Q: How does an antibody grip a surface where exposed aromatic rings, which favor burial, sit among acidic side chains, which favor water or a positive partner? That is the problem at this site on a bacterial DUF5640 domain-containing protein.

Target: MKKTLLISMLIAMMSITLTSCDPDDDYYYYDAPFLGSWMSDDHSSSFTFYANGTGVYTDFYTNSSTSITWEADDYNLWIYPNDGWGDTWSYQWDVYGNTLELFDLDYGGYIYYYAY

Starting Fv: VH: EVQLVESGGGLVQPGGSLRLSCAASGFPVKHYNMNWVRQAPGKGLEWVGEIWVKPQSYTTHYAESVKGRFTISRDDSKNSLYLQMNSLKTEDTAVYYCARLPERPGLGTDGKAKPPPWGQGTTVTVSS VL: DIVMTQTPLSLSVTPGQPASISCKSSQSLVDSDGYTYLNWVLQKPGQSPQRLIYEASNRVSGVPDRFSGSGSGTDFTLKISRVEAEDVGVYYCMQRYSGGTFGQGTKLEIK

Structure prediction before any mutation:
């Protein structure tokens, strides 16, 4: 089980020094704990989060992948699927060990993903 | 407390213009698509239009009844939404609400979270 | 634009009796992933609209169990199993498949 190869080398080169000048900046693009690839507990879906605020969502039931963009702060993760529907997926996130925990802010419920 | 407060309504003559504002508090509006909805006196609710988030290119959509006359904009740094209304008609007389309308939920949801309430609205009267 | 047609437009119900409201759309509101873009909204007298039901059948937090939604495709129903005095108001179905459209509204009154 490999958990170390999914972080982009660009993370280290694209790191942005946190500043107080603009509190709306997405300071977690480059070093967020949820970067990398995550498989859902039931193996029905996966997320990959890249340091540049982009990513991929894969639904294994429909065998489809969708590019995403994302924004985050210390507690929240907002995901914007690029599939033409305009939806916003809003979560509280936590990362502990190899687990990504997402709580849906709009509809409730916990979703668990594991590093792969 | 999560709140949406509309303002800028008033009396205006046909052909005139008016700009409505919506101030959000208790949540950062920049992450959410926002909508305008209106209700003419004694009538039902009518969707006016929407504006999507910055990551979705601030895409706007409008009901056919207002397309070309109304423009929705947002200022995320002020946590605010705007409706510019031009070429106003008597049929535009209504209470105007800003709102988060239901969207497709994220995957794995259980429906327990509470969406933001609608505001009280602001009244626009278009009359000679 | 998707047309939403509600029936009836008015209901007068004895307290404790059931009520049922139909909503029909001019096209399917189901996407390729099976999500149904049908919602129910209530506007109580003198109040702003409030959400009741999303995805045809799911109650928003705080909505009592006596409210239930059902249906799929183009035909949807809102039921109130035992109408109470606080249930008076105008009920709207609303689609979010493409932009938004409300039904005409169904006014619920106590008989």
């Amino acid at each position: 089980m490999k958990k170390t190869l999914l972080i982009s080398m660009l993370i280290a080169m694209m790191s942005i020094t946190l500043t107080s000048c603009d509190p709306d900046d997405d300071y977690y693009y480059y070093d967020a704990p949820f970067l990398g690839s995550w498989m859902s507990d039931d193996h029905s879906s996966s997320f990959t989060f890249y340091a540049n605020g982009t990513g991929v969502y894969t639904d294994f039931y429909t065998n489809s992948s969708t590019s995403i963009t994302w924004e985050a702060d210390d507690y929240n993760l907002w995901i914007y699927p690029n599939d033409g529907w305009g939806d916003t997926w809003s979560y509280q996130w936590d990362v502990y060990g190899n687990t990504l925990e997402l709580f849906d802010l709009d509809y409730g419920g916990y979703i668990y993903y594991y590093a792969y | 407390e999560v709140q949406l407060v509309e303002s800028g309504g008033g009396l205006v003559q046909p052909g005139g213009s008016l700009r409505l504002s919506c101030a959000a508090s208790g949540f950062p509006v920049k992450h959410y698509n926002m909508n305008w909805v209106r209700q003419a006196p004694g009538k039902g609710l009518e969707w006016v239009g929407e504006i999507w988030v910055k990551p979705q290119s601030y895409t706007t959509h409008y009901a056919e009844s207002v397309k070309g006359r109304f423009t929705i904009s947002r200022d995320d740094s002020k946590n605010s939404l705007y409706l510019q209304m031009n070429s106003l008609k008597t049929e535009d007389t209504a209470v105007y609400y800003c709102a988060r309308l239901p969207e497709r939920p994220g995957l794995g949801t259980d429906g327990k979270a509470k969406p933001p309430p609608w505001g009280q609205g602001t009244t626009v009267t278009v009359s000679s | 634009d998707i047309v939403m047609t509600q029936t009836p437009l008015s209901l007068s119900v004895t307290p404790g009796q059931p009520a049922s409201i139909s909503c029909k759309s001019s096209q399917s509101l189901v996407d390729s992933d099976g999500y149904t873009y049908l919602n129910w909204v209530l506007q109580k007298p003198g109040q702003s609209p409030q959400r009741l039901i999303y995805e045809a059948s799911n109650r928003v937090s705080g909505v009592p169990d006596r409210f239930s939604g059902s249906g799929s495709g183009t035909d949807f129903t809102l039921k109130i199993s035992r109408v109470e005095a606080e249930d008076v108001g105008v009920y709207y179905c609303m689609q979010r498949y493409s932009g938004g459209t409300f039904g005409q509204g169904t006014k619920l009154e106590i008989k």

A: It has to balance packing against polar contacts. The structures and binding effects described here, however plausible, are predictions rather than measurements. HC and LC mark the binder's heavy and light chains, each numbered sequentially rather than by an antibody scheme.

Q: HC Asn33, in CDR-H1, hydrogen-bonds to the backbone of target Gly86. Would the Fv bind better or worse after HC Asn33→Ser?

A: Better, by prediction, and this becomes the current lead. Serine keeps the bond, HC His31 and Tyr32 gain contacts with target Thr88, and HC Trp52 reaches target Gly84. The smaller side chain may let its neighbors settle closer.

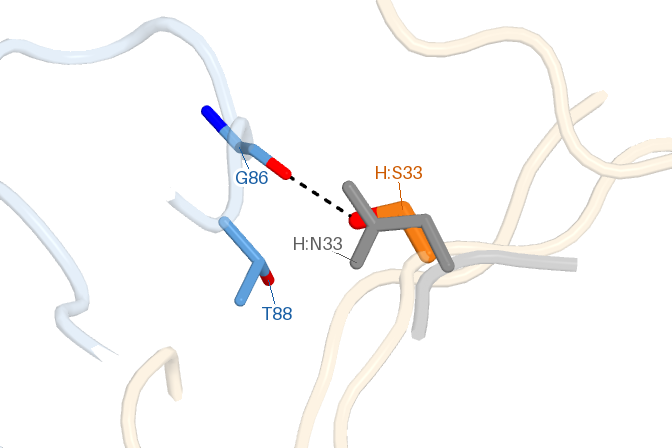
HC Asn33→Ser near target Gly86 and Thr88, with the old side chain gray, the new one orange and target residues blue. Dashes in these pictures mark polar contacts in a single prediction; some don't hold up in repeat predictions, and the text doesn't count them.

Q: HC Tyr32 hydrogen-bonds to target Trp78 and lies against it and Thr88, while HC Trp52 in CDR-H2 covers target Gly84, Trp85 and Gly86. Does HC Tyr32→Ile + HC Trp52→Phe retain less affinity than the current lead?

A: Yes, it is predicted to retain less. Phenylalanine covers the same residues, but isoleucine only grazes target Thr88. Losing the hold on target Trp78 is a plausible cause, though neither edit is tested alone.

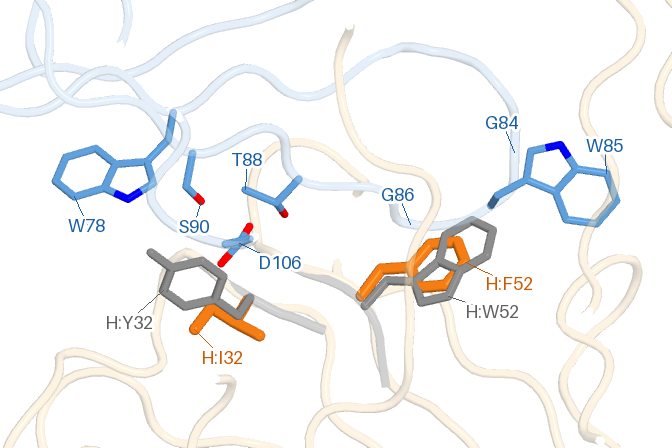
HC Tyr32→Ile + HC Trp52→Phe, with target residues including Trp78, Trp85 and Thr88.

Q: HC Arg104, in CDR-H3, forms salt bridges with target Asp83 and Asp87. Is it true that HC Arg104→Ser binds more poorly?

A: No, predicted binding is comparable, and the current lead stays. Serine hydrogen-bonds to target Asp87 through both side chain and backbone, which may offset the lost salt bridges.

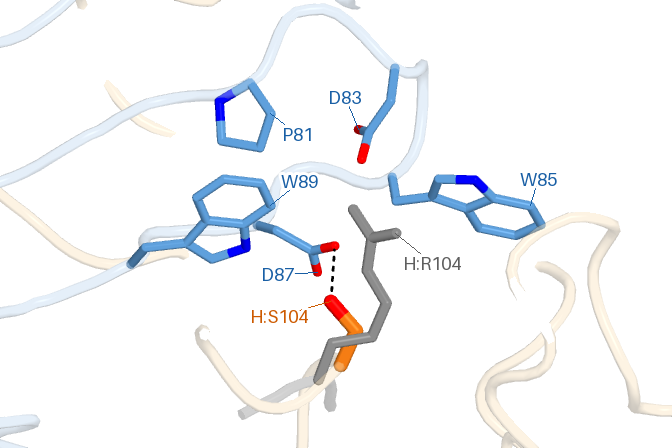
HC Arg104→Ser, with target residues including Asp83, Trp85 and Asp87.

Q: Further along CDR-H3, HC Asp110 rests on target Gly109, and HC Ala113 brushes target Asp106 and Tyr107. Does HC Asp110→Arg + HC Ala113→Val damage the interface?

A: No, binding likely holds, though the pair is not kept. Valine meets target Phe103, while arginine only skims target Gly108 and Gly109, so small gains and losses may cancel.

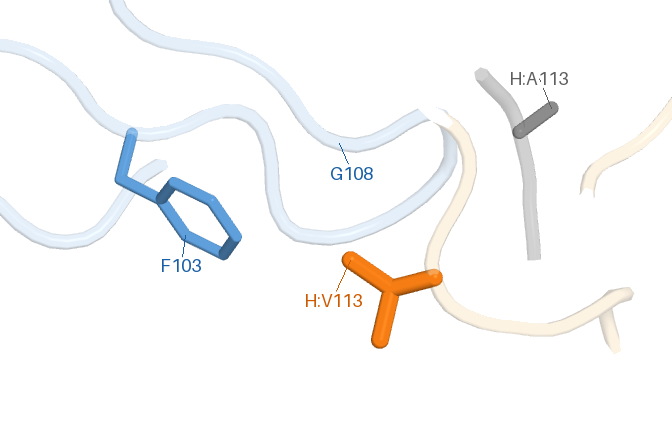
HC Ala113→Val near target Phe103 and Gly108, with the old binder laid onto the new pose.

Q: HC Arg100 in CDR-H3 forms a salt bridge with target Asp106, and LC Arg96 in CDR-L3 has no stable target contact. Is binding better or worse after HC Arg100→Ile + LC Arg96→Tyr?

A: Far worse, according to the prediction, so both arginines stay. No reliable bound structure emerges, leaving the new contacts unknown. Isoleucine cannot form the salt bridge, but the LC edit could also contribute.

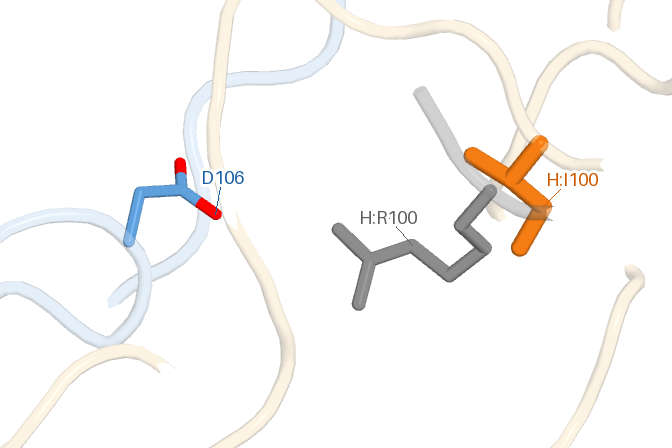
HC Arg100→Ile, with target Asp106.

Q: In CDR-H3, HC Pro105 lies against target Tyr107, while HC Pro116 makes no lasting target contact. Does HC Pro105→Ser + HC Pro116→Glu retain less affinity?

A: No, it is expected to hold more, and it becomes the current lead. Serine still meets target Tyr107, and glutamate finds no steady partner. HC Thr109 gains target Ile111, but other contacts go, including the salt bridge from HC Arg104 to target Asp87. Removing prolines may relax the loop; the contacts alone do not explain the gain.

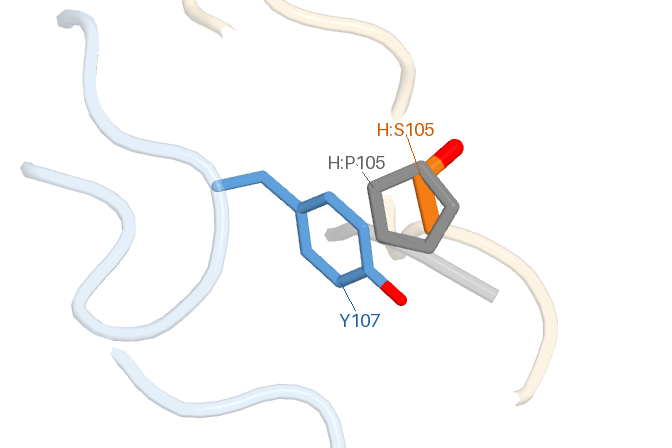
HC Pro105→Ser, with target Tyr107.

Q: HC Arg100 still pairs with target Asp106, and LC Arg96 now grazes target Trp85. Is it true that HC Arg100→Gly + LC Arg96→Tyr binds more poorly than the current lead?

A: Yes, predicted binding is far poorer, again without a dependable bound structure. Both trials at these positions remove the same positive charges near an acidic target and add the same tyrosine, so the blame cannot be divided.

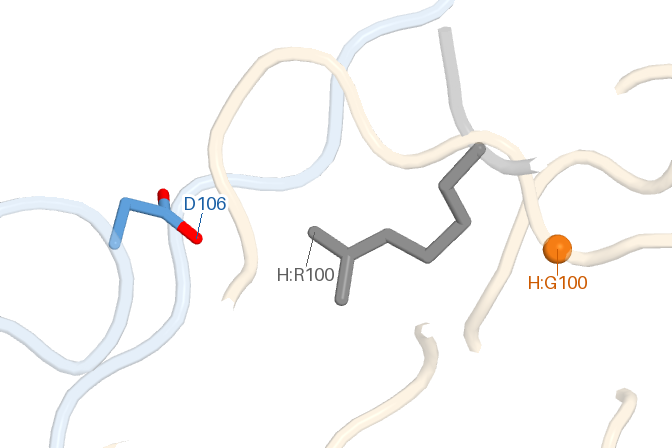
HC Arg100→Gly, with target Asp106.

Q: HC Gly106 in CDR-H3 lightly touches target Trp89, Tyr91, Asp104 and Tyr107. Framework residue LC Tyr54 leans on that same Tyr107. Can you tell me whether HC Gly106→Trp + LC Tyr54→Thr damages the interface?

A: Yes, binding likely suffers greatly, and the pair is dropped. Tryptophan lies against target Asp106 instead, and threonine makes no stable contact. The bulky ring probably cannot fit where glycine sits, while target Tyr107 loses an aromatic partner.

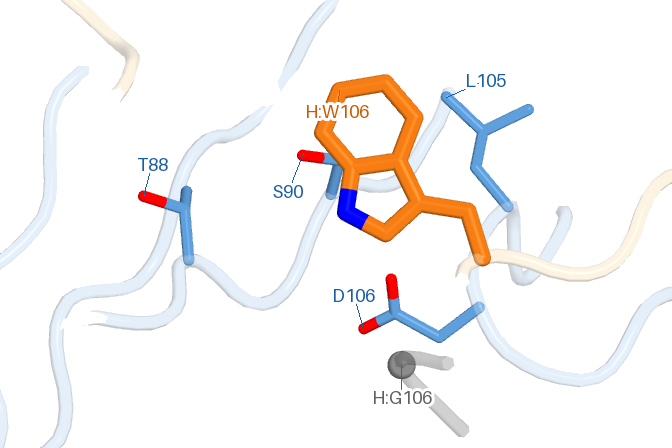
HC Gly106→Trp near target Thr88, Ser90, Leu105 and Asp106, with the old binder laid onto the new pose.

Q: Also in CDR-H3, HC Gly108 has no steady target partner, and HC Lys112 shares a backbone-to-backbone hydrogen bond with target Tyr107. Would binding be better or worse after HC Gly108→Lys + HC Lys112→Glu?

A: Better, as modelled, and both edits join the current lead. The new lysine just reaches target Ile111, glutamate keeps the backbone bond, and HC Tyr32 regains packing against target Trp78. Replacing glycine might steady the loop, but neither edit can take sole credit.

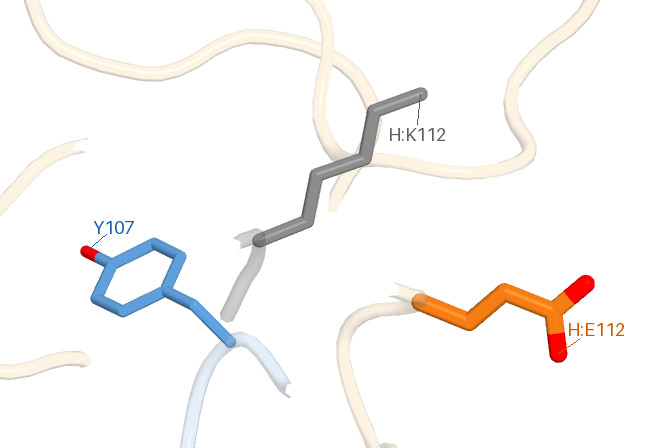
HC Lys112→Glu near target Tyr107, with the old binder laid onto the new pose.

Q: HC Pro55 in CDR-H2 sits against target Tyr80, while LC Ser61 in CDR-L2 has no consistent contact. Does HC Pro55→Trp + LC Ser61→Tyr retain less affinity?

A: Yes, far less by prediction, so it is set aside. Tryptophan touches target Tyr80 and hydrogen-bonds to target Glu71, and the tyrosine finds no stable partner. These contacts do not explain the loss; perhaps proline maintains the loop's shape.

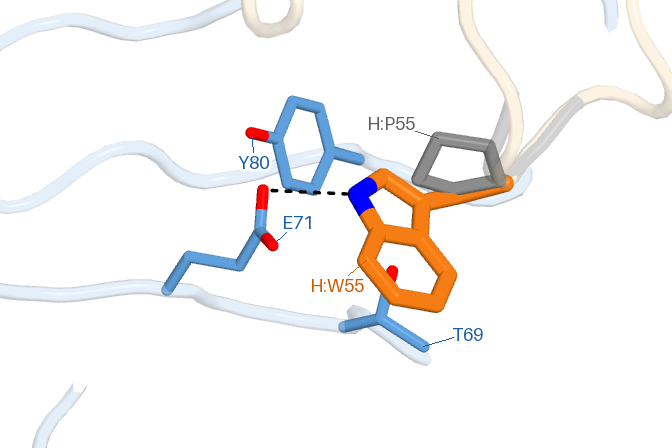
HC Pro55→Trp, with target Thr69, Glu71 and Tyr80.

Q: HC Glu112 holds the backbone bond to target Tyr107. Is it true that HC Glu112→Pro binds more poorly?

A: No, computed binding is comparable, and the current lead is unchanged. Proline loses the bond and only brushes target Asp106 and Tyr107, which suggests that this bond is dispensable here.

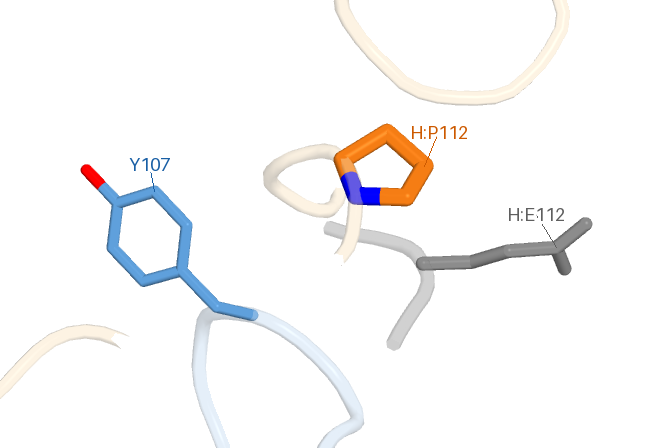
HC Glu112→Pro, with target Tyr107.

Q: HC Val29, in CDR-H1, makes no lasting contact with the target. Does HC Val29→Phe damage the interface?

A: Yes, binding likely suffers, so valine stays. Phenylalanine has no steady contact either. HC Pro28 now meets target Trp78, while HC Tyr32 loses its hold on that ring and its packing against target Ser90. The added bulk probably distorts the loop.

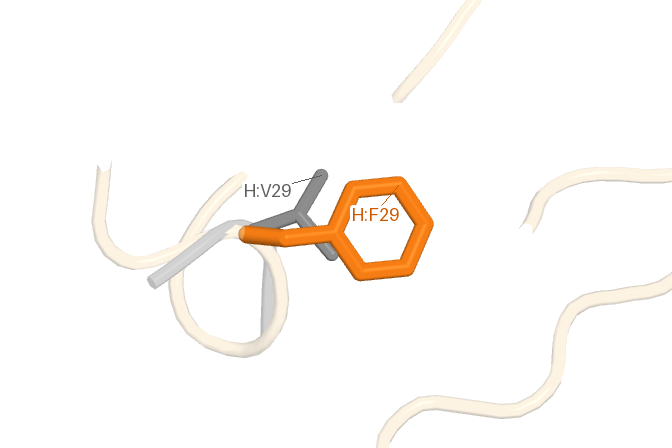
HC Val29→Phe, with no target residue close enough to be drawn.

Q: HC Glu112 still bonds to the backbone of target Tyr107, and LC Tyr97 in CDR-L3 skims target Trp85. Would the Fv bind better or worse after HC Glu112→Lys + LC Tyr97→Arg?

A: Better, by prediction, making this the current lead. Both positions keep their contacts. HC Lys30 and Gln56 gain hydrogen bonds to the backbones of target Asp24 and Trp85, respectively, and HC Glu103 no longer sits near the like charge of target Asp106. Added positive charge may suit this acidic surface.

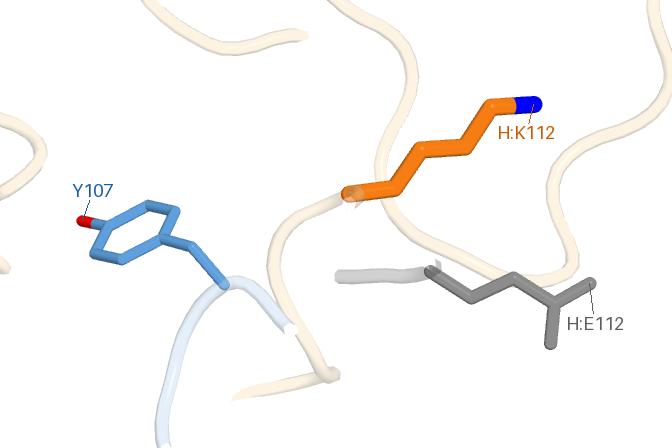
HC Glu112→Lys, with target Tyr107.

Q: HC His31 in CDR-H1 hydrogen-bonds to target Glu71 and Tyr80, touches Trp78, and bonds through its backbone to target Thr88. LC Tyr37 in CDR-L1 rests on target Trp85. Does HC His31→Pro + LC Tyr37→Met retain less affinity than the current lead?

A: Yes, it is predicted to retain far less. Proline keeps the backbone bond and lies against target Trp78 and Tyr80, but cannot make histidine's side-chain hydrogen bonds. Methionine loses target Trp85. Either loss could matter.

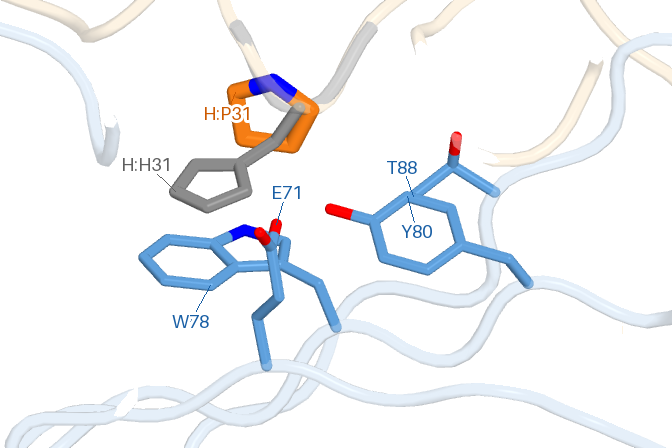
HC His31→Pro, with target Glu71, Trp78, Tyr80 and Thr88.

Q: Which design ranks highest overall?

A: The one carrying HC Asn33→Ser + HC Pro105→Ser + HC Gly108→Lys + HC Pro116→Glu + LC Tyr97→Arg, with HC Lys112 as at the start. It is predicted to bind far better than the starting Fv, with a confidently modelled interface.

Its sequence: VH: EVQLVESGGGLVQPGGSLRLSCAASGFPVKHYSMNWVRQAPGKGLEWVGEIWVKPQSYTTHYAESVKGRFTISRDDSKNSLYLQMNSLKTEDTAVYYCARLPERSGLKTDGKAKPEPWGQGTTVTVSS VL: DIVMTQTPLSLSVTPGQPASISCKSSQSLVDSDGYTYLNWVLQKPGQSPQRLIYEASNRVSGVPDRFSGSGSGTDFTLKISRVEAEDVGVYYCMQRRSGGTFGQGTKLEIK

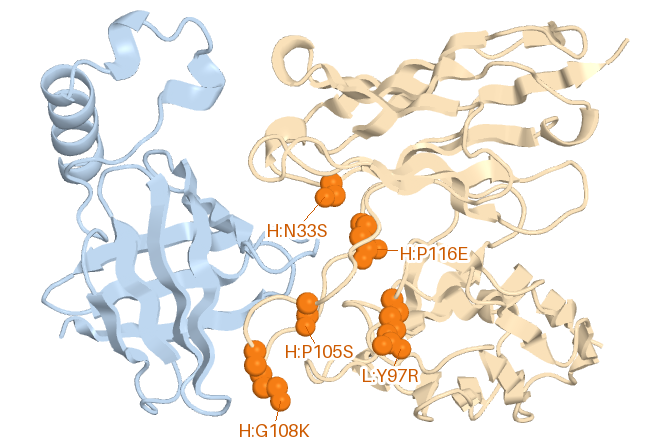
The whole final complex, with the target pale blue, the binder pale orange and side chains that differ from the start as orange spheres.

Q: What does this target want from a binder?

A: The predictions favor aromatic partners for its exposed rings: HC Trp52 and LC Tyr37 on target Trp85, and LC Tyr54 on target Tyr107. They favor hydrogen-bonding rings at HC His31 and Tyr32, facing target Glu71, Tyr80 and Trp78, beside a small polar HC Ser33. Hydrophobic HC Leu107 covers target Phe47, Tyr57, Trp89 and Ile111, though no trial varies it.

They also favor keeping HC Arg100, which pairs with target Asp106, together with LC Arg96. Positive charge is not rewarded everywhere, since serine does about as well as arginine at HC position 104. The main thing to avoid is extra bulk at HC Val29, and probably at HC Pro55 and Gly106, where the evidence comes only from paired edits.